The target is a DinB-like domain-containing protein from Bacillales.

Target sequence: MSTFGTILPVWNAIQQRFHDMVKGLQEDDLQLQLANDSATVGYMLRHNAEVEYMFAFWFFGLPMPEELKVLTSRGSAGSPAVFTNLNELIQLLDASNAHLIEGMSGLPEEKWHETMKCPIGPSTPLEAVGRLMYHTGIHSGQISFLRKYGVVSQKEWVQ

Starting minibinder sequence: SEAEERLDRVYEETVEEVAESDVSEEEKEEIREVLERLKEFAKESGDPGFMKIIREQFEDIEEDPSNYKGVAGFFFN

Computed backbone of the complex, before any changes:
């Protein structure tokens, strides 16, 4: 059985649970954060998609989409963007997942096990998928906690 | 290539603006190292789309040099 044939069902099982959770969110959930200047739920969703595109580029040979902007490289406190449209985030997450799977489907079997030089340090494409699963799991857990215990920022503007 | 030349120009502009900024000398050195690593990786990739993304990160750092930590974290961590 190919590495792609083995890993894809595992990836899809994680992605299904993540995407089901996201579709169960309400628009107001996107602004929840643990504390002032920490990542919001919306930021975490955007970040998950951006990382999937970056890994498709780094490990699976797909180019970055021309219109994609990387907005979650600044941290939540410095981000100029507000990620408050749930439908747009769902569509983006669907697109990034499909894009990554396309890259995985096209990767030759031997390449899955070859160490590649990339900005995050040496890694095989197989290890990179494991890192993405870990990353998705962390944000799923964080979002679950924020739905129960999170707050909306209470910054007030001076009139 | 044109993408590489554009990347080099934005790199040089960003280095100059950071050198004139109010951040500490230690931070200026760290930022220069981040800019150099990103430029080198983008040029090695040969991908115009990735070079565009890196140019945009440089512009963000030029506007607010403190952005370099998040940029480094995203791309190198």
């Amino acid at each position: 059985m190919s590495t792609f044939g083995t890993i894809l069902p595992v990836w899809n099982a994680i992605q299904q649970r993540f995407h089901d959770m996201v579709k169960g969110l309400q628009e107001d959930d996107l602004q929840l954060q643990l504390a002032n200047d920490s990542a919001t739920v919306g930021y975490m969703l955007r970040h998950n998609a951006e990382v999937e595109y970056m890994f498709a580029f780094w490990f699976f040979g797909l180019p970055m989409p021309e219109e994609l902007k990387v907005l979650t490289s600044r941290g939540s406190a410095g981000s100029p963007a507000v990620f408050t449209n749930l439908n747009e985030l769902i569509q983006l997450l669907d697109a990034s997942n499909a894009h990554l799977i396309e890259g995985m489907s096209g990767l030759p079997e031997e390449k899955w096990h070859e160490t590649m030089k990339c900005p995050i340090g040496p890694s095989t494409p197989l290890e990179a998928v494991g890192r993405l699963m870990y990353h998705t799991g962390i944000h799923s857990g964080q979002i679950s906690f924020l739905r129960k215990y999170g707050v909306v920022s209470q910054k007030e503007w001076v009139q | 290539s044109e993408a590489e030349e554009r990347l080099d120009r934005v790199y040089e502009e960003t280095v100059e603006e950071v050198a004139e900024s109010d951040v500490s000398e230690e931070e200026k050195e760290e930022i220069r190292e981040v800019l150099e690593r990103l430029k080198e990786f983008a040029k090695e990739s040969g991908d115009p789309g990735f070079m565009k993304i890196i140019r945009e990160q440089f512009e963000d750092i030029e506007e607010d040099p403190s952005n370099y930590k998040g940029v480094a974290g995203f791309f190198f961590n």

All structures and outcomes described here were computed, and none was checked by experiment.

## Candidate 1: V71I

Val71, in helix 4 of the binder, shared a backbone-to-backbone hydrogen bond with target Ser73. Mutating it to isoleucine was predicted to be neutral, so the starting design remained the current lead. Ile71 kept the bond and also rested against Ser73. A main-chain bond does not require a particular side chain, and the extra carbon apparently added little.

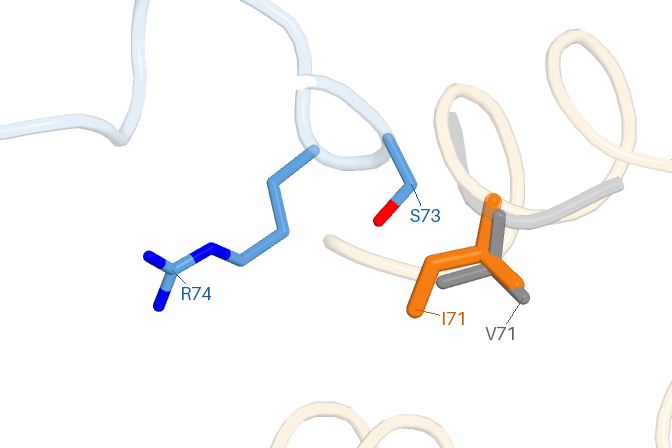
V71I beside target Ser73 and Arg74, with the old side chain in gray, the new one in orange and target residues in blue. Here and below, any dashes link polar atoms that lie close in one sampled model; the text follows the consensus of the predictions, so the two can differ.

## Candidate 2: F41Y/K52Y

Binder Phe41, in helix 2, lay against target Cys118 and Pro119, while Lys52, in helix 3, sat near the like charge of target Lys69. With tyrosine at both positions, the candidate was far inferior by the score and was dropped. It could not be placed reliably on the target, so no contacts explained the loss, and neither mutation could be singled out.

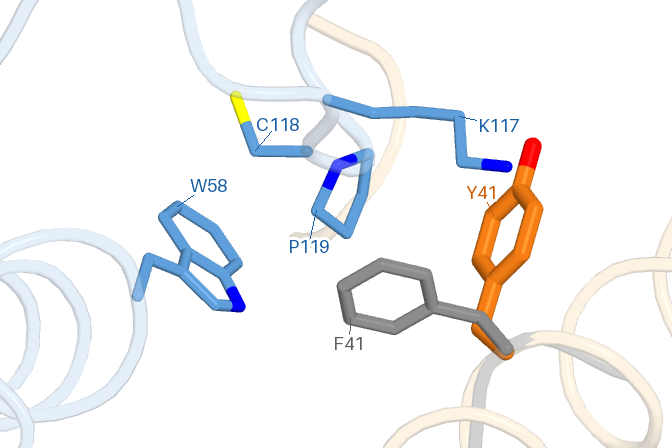
F41Y overlaid on the earlier design's pose, near target Trp58, Lys117, Cys118 and Pro119.

## Candidate 3: F50Y

Phe50, in binder helix 3, touched target Met54 and Phe57. Adding a hydroxyl to its ring was predicted to be beneficial, and this candidate became the current lead. Tyr50 held both contacts and also reached target Met64. It probably preserved the aromatic fit while covering more of this methionine-rich patch.

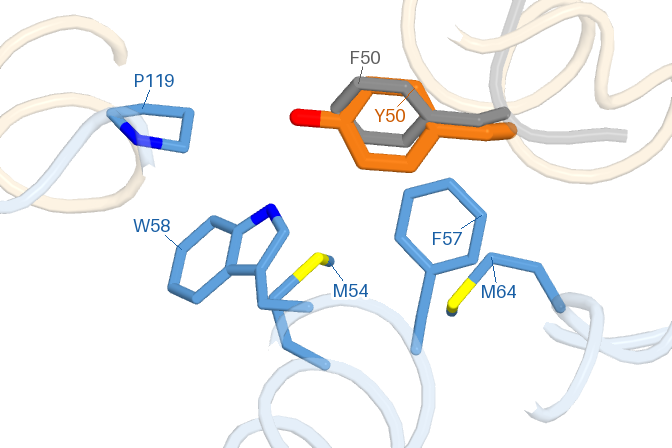
F50Y among target Met54, Phe57, Trp58, Met64 and Pro119.

## Candidate 4: K52R

This mutation kept the positive charge of binder Lys52, which lay close to target Lys69. The candidate was expected to be a stronger binder and took over as the current lead, with F50Y retained. Arg52 hydrogen-bonded to the backbone of target Pro65, Glu66 and Leu68. Arginine's guanidinium group can donate to several carbonyl oxygens at once, which likely suited this loop better than lysine's single amino group.

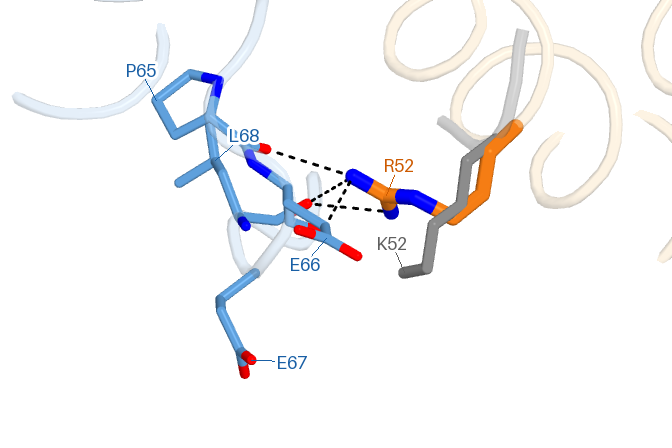
K52R next to target Pro65, Glu66, Glu67 and Leu68.

## Candidate 5: D47I/N77M

Two polar loop residues of the binder became hydrophobic: Asp47, which contacted target Phe57 and Pro63, and the terminal Asn77, whose backbone hydrogen-bonded to target Arg131. Together the mutations were predicted to be highly deleterious, and they were not kept. The modelled complex was too uncertain to show why, or which one mattered more.

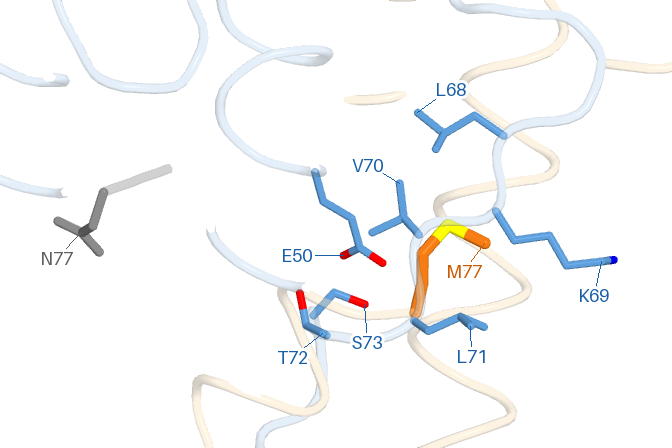
N77M superimposed on the earlier design's pose, with target Glu50 and the stretch from Leu68 to Ser73.

## Candidate 6: R52L/F76L

Leucine replaced both binder Arg52, which bonded to the target backbone at Pro65, Glu66 and Leu68, and Phe76 in helix 4, which leaned on target Pro119. By the score, the result was far inferior to the current lead, which stood. No dependable binding arrangement emerged. Leucine's side chain cannot form arginine's hydrogen bonds, a plausible cause, although this candidate alone did not separate the two mutations.

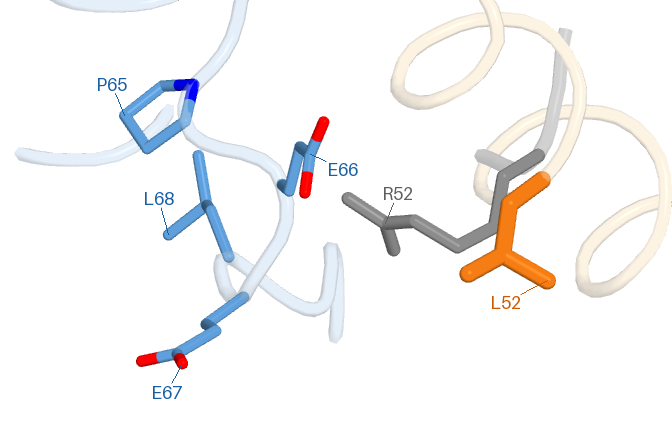
R52L beside target Pro65, Glu66, Glu67 and Leu68.

## Candidate 7: G70S/F76L

In binder helix 4, Gly70 only grazed target Ser73 and Arg74, and Phe76 rested on target Pro119. This pair of mutations was predicted to be helpful, and both joined F50Y and K52R in the current lead.

Ser70 settled against Arg74, whereas Leu76 made only faint contact with target Pro119 and Ile120. Nearby, binder Phe74 gained contact with target Val51, and Phe75 with target Val70 and Ser73. Helix 4 may have seated more snugly, but neither mutation could be credited alone. Since Leu76 was tolerated here, R52L became the likelier source of the loss in candidate 6.

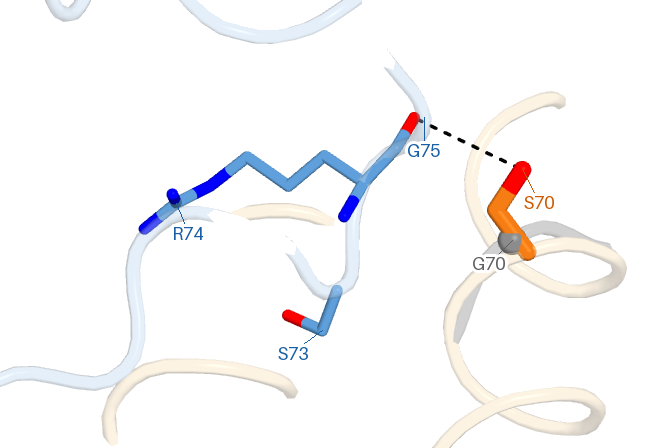
G70S with target Ser73, Arg74 and Gly75.

## Candidate 8: F41Y

In the current lead, binder Phe41 lay against target Trp58 and Pro119. Tyrosine, now introduced on its own, was predicted to be harmless but no improvement, and was not adopted. Tyr41 touched the same residues, suggesting that the ring did the work. This pointed to K52Y as the problem in candidate 2, though the surrounding sequence had since changed.

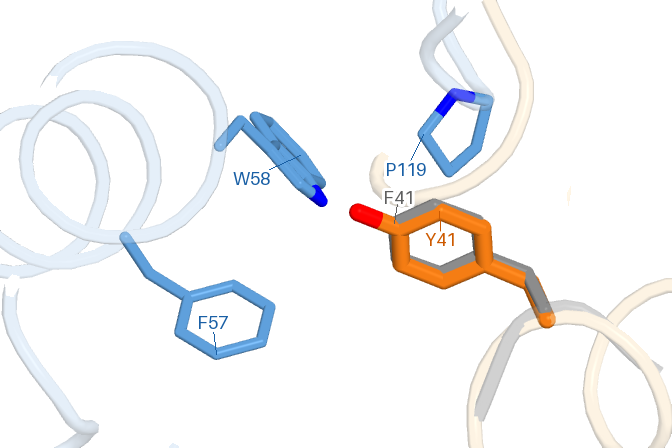
F41Y near target Phe57, Trp58 and Pro119.

## Candidate 9: S45E

Ser45, in binder helix 2, just brushed target Phe57. The glutamate variant was expected to be a weaker binder and was set aside. Glu45 did make fuller contact with Phe57, but holding a charged carboxylate against a nonpolar ring may have cost more in lost hydration than the contact returned.

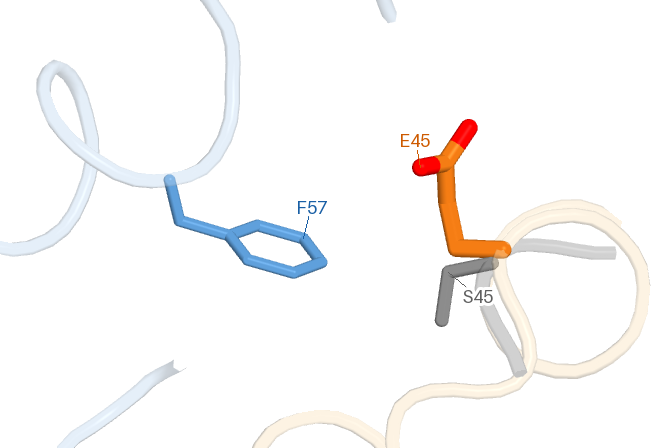
S45E beside target Phe57.

## Candidate 10: D60L

Asp60, in binder helix 3, lay along target Arg74 and formed a salt bridge with it. Leucine came out about level by the score, leaving the current lead unchanged. Leu60 lost the salt bridge but still touched Arg74. Either the charge pair contributed little, or nonpolar contact with the arginine made up for it.

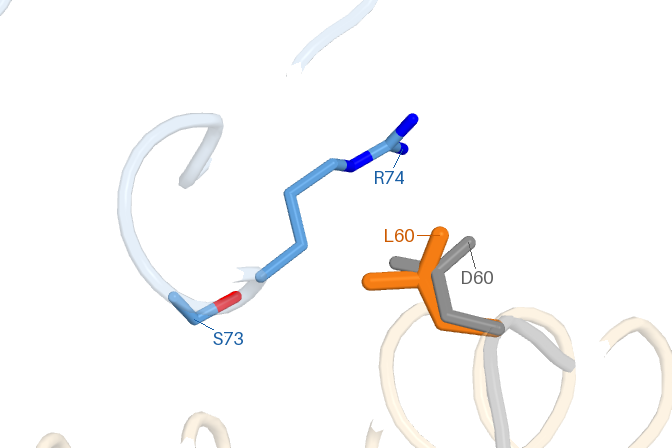
D60L with target Ser73 and Arg74.

## Candidate 11: R52Q/F74S

Binder Arg52 held the target backbone at Pro65, Glu66 and Leu68, and Phe74, in helix 4, nestled among target His47, Val51, Met54, Val70, Thr72 and Ser73. Changing them to glutamine and serine was predicted to be very harmful, and the candidate was discarded. Its position on the target could not be established. Each mutation plausibly removed an anchor, but their shares of the loss were unknown.

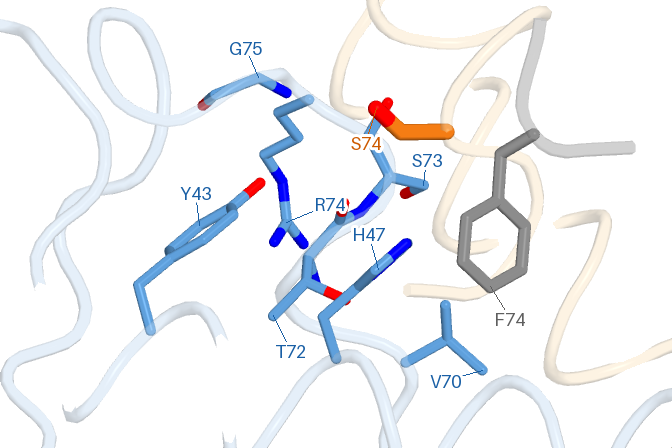
F74S overlaid on the earlier design's pose, with target Tyr43, His47, Val70 and Thr72 to Gly75.

## Candidate 12: F74I

Here binder Phe74 was mutated alone. Its ring spanned the target's helical His47, Val51 and Met54 and the loop residues Val70, Thr72 and Ser73. The candidate was expected to be a much weaker binder than the current lead and was not carried forward.

Ile74 reached only Met54 and Ser73. Binder Tyr50 also lost contact with Met54, and Phe75 with Ser73. New hydrogen bonds from binder Ser70 to the backbone of target Ser73 and Gly75 did not compensate. The site seemed to need a large, flat ring as well as hydrophobicity.

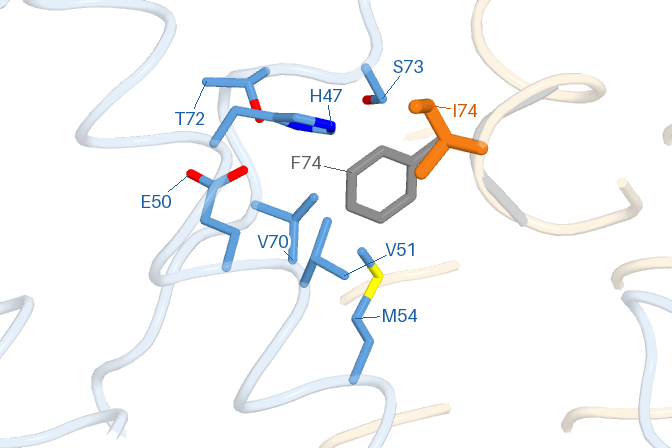
F74I among target His47, Glu50, Val51, Met54, Val70, Thr72 and Ser73.

## Candidate 13: R52P

Proline replaced binder Arg52, the hydrogen-bonding partner of target Pro65, Glu66 and Leu68. The mutation was predicted to be strongly deleterious and was rejected. There was no trustworthy model of the complex to inspect, but proline cannot donate those bonds and may also have distorted helix 3.

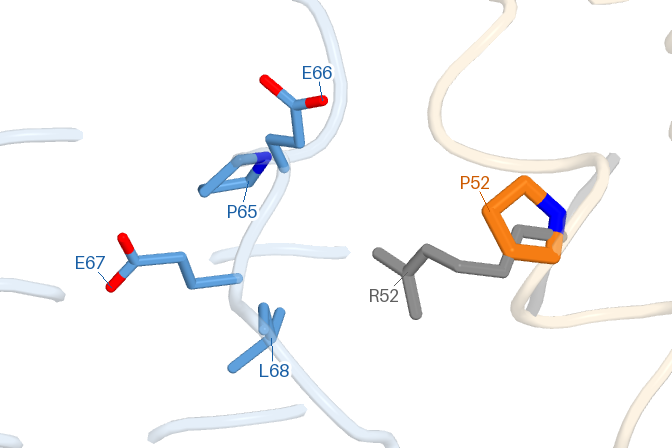
R52P superimposed on the earlier design's pose, beside target Pro65 to Leu68.

## Candidate 14: F75Y

Phe75, in binder helix 4, contacted target Met54, Val70 and Ser73. Tyrosine here was inferior by the score, so the current lead kept phenylalanine. Tyr75 retained Met54 and Ser73 but lost Val70. Unlike position 50, this site may have lacked room or a partner for the hydroxyl.

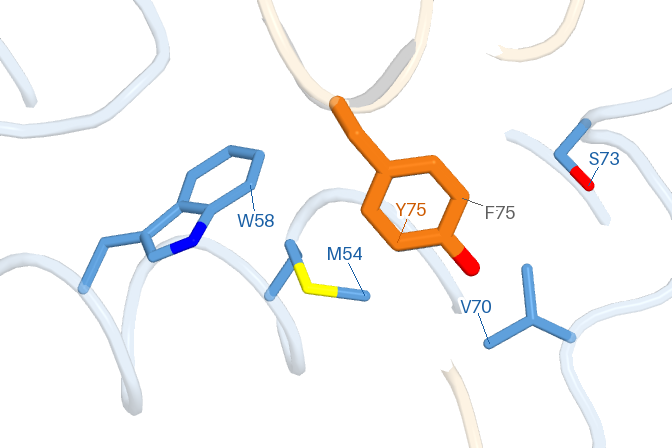
F75Y near target Met54, Trp58, Val70 and Ser73.

## Candidate 15: S70P

Binder Ser70 sat against target Arg74. Its mutation to proline was predicted to be harmful, and serine stayed. Pro70 touched both Arg74 and Gly75 of the target, and binder Gln57 gained a hydrogen bond to the backbone of target Val70, so the contacts did not explain the decline. Proline's rigid ring may have strained helix 4.

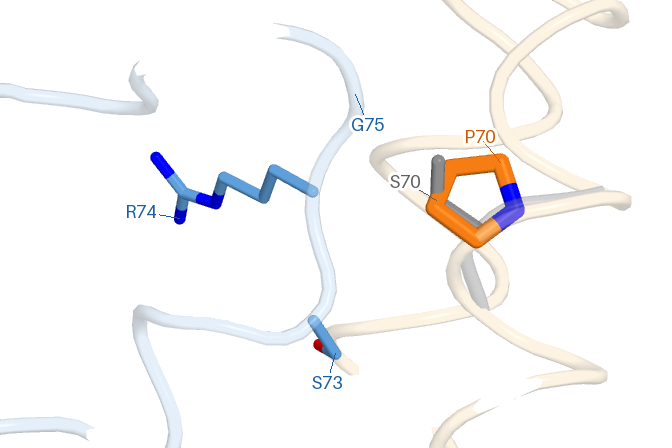
S70P with target Ser73, Arg74 and Gly75.

## Candidate 16: F74H

Histidine took the place of binder Phe74 amid target His47, Val51, Met54, Val70, Thr72 and Ser73. This candidate was far inferior by the score and did not replace the current lead. His74 kept only the Ser73 contact. As with F74I, binder Ser70 gained hydrogen bonds to the backbone of target Ser73 and Gly75 without offsetting the loss. A smaller, polar ring was probably a poor match for the valines and methionine lining the site.

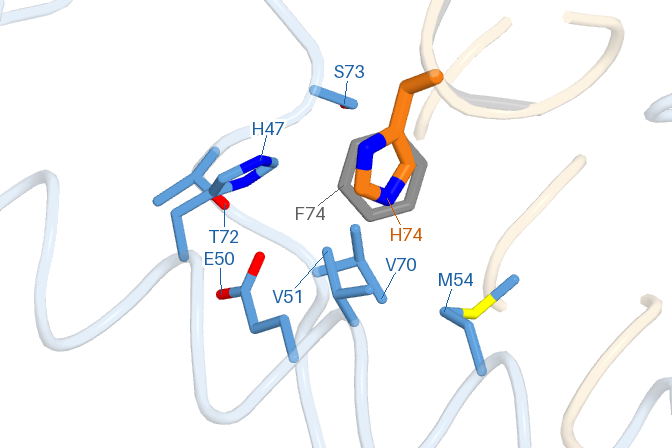
F74H among target His47, Glu50, Val51, Met54, Val70, Thr72 and Ser73.

## The final design and what the predictions favored

The best design overall was candidate 7, carrying F50Y/K52R/G70S/F76L. It was expected to be a much stronger binder than the starting design, and its interface was modelled with confidence.

Final sequence: SEAEERLDRVYEETVEEVAESDVSEEEKEEIREVLERLKEFAKESGDPGYMRIIREQFEDIEEDPSNYKSVAGFFLN

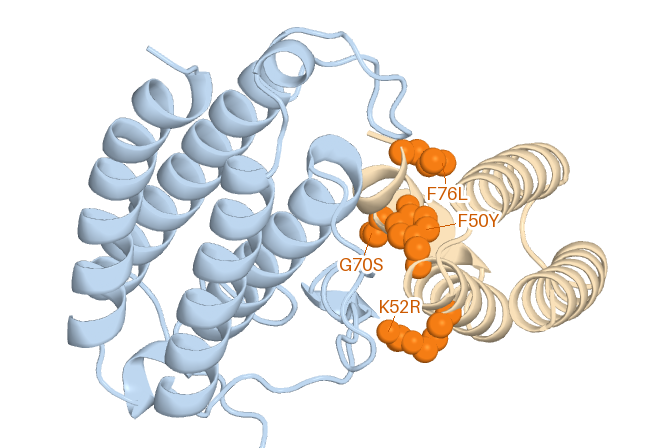
The whole final complex, with the target in pale blue, the binder in pale orange and the side chains changed by F50Y/K52R/G70S/F76L as orange spheres.

The predictions favored an aromatic cluster around target Met54. Binder position 74 needed phenylalanine among the residues tried, position 75 preferred phenylalanine to tyrosine, and position 50 preferred tyrosine, which also hydrogen-bonded to target Trp58 in the final model. Beside this cluster, arginine was favored at 52, probably for its bonds to the backbone of the target's Pro65 to Leu68 loop. Ser70 and Leu76 were favored as a pair.

Polar links completed the modelled interface: binder Glu56 with target Lys69, Gln57 and the Val71 backbone with target Ser73, Asp60 with target Arg74, and the Asn77 backbone with target Arg131. Positions 56 and 57 were never varied, while 41, 60 and 71 tolerated tyrosine, leucine and isoleucine, respectively.

The predictions argued against a smaller or more polar side chain at binder position 74, giving up Arg52, proline at 52 or 70, glutamate at 45, and the hydrophobic pair D47I/N77M. They favored large rings on the target's nonpolar patch and a long hydrogen-bond donor facing the neighboring loop.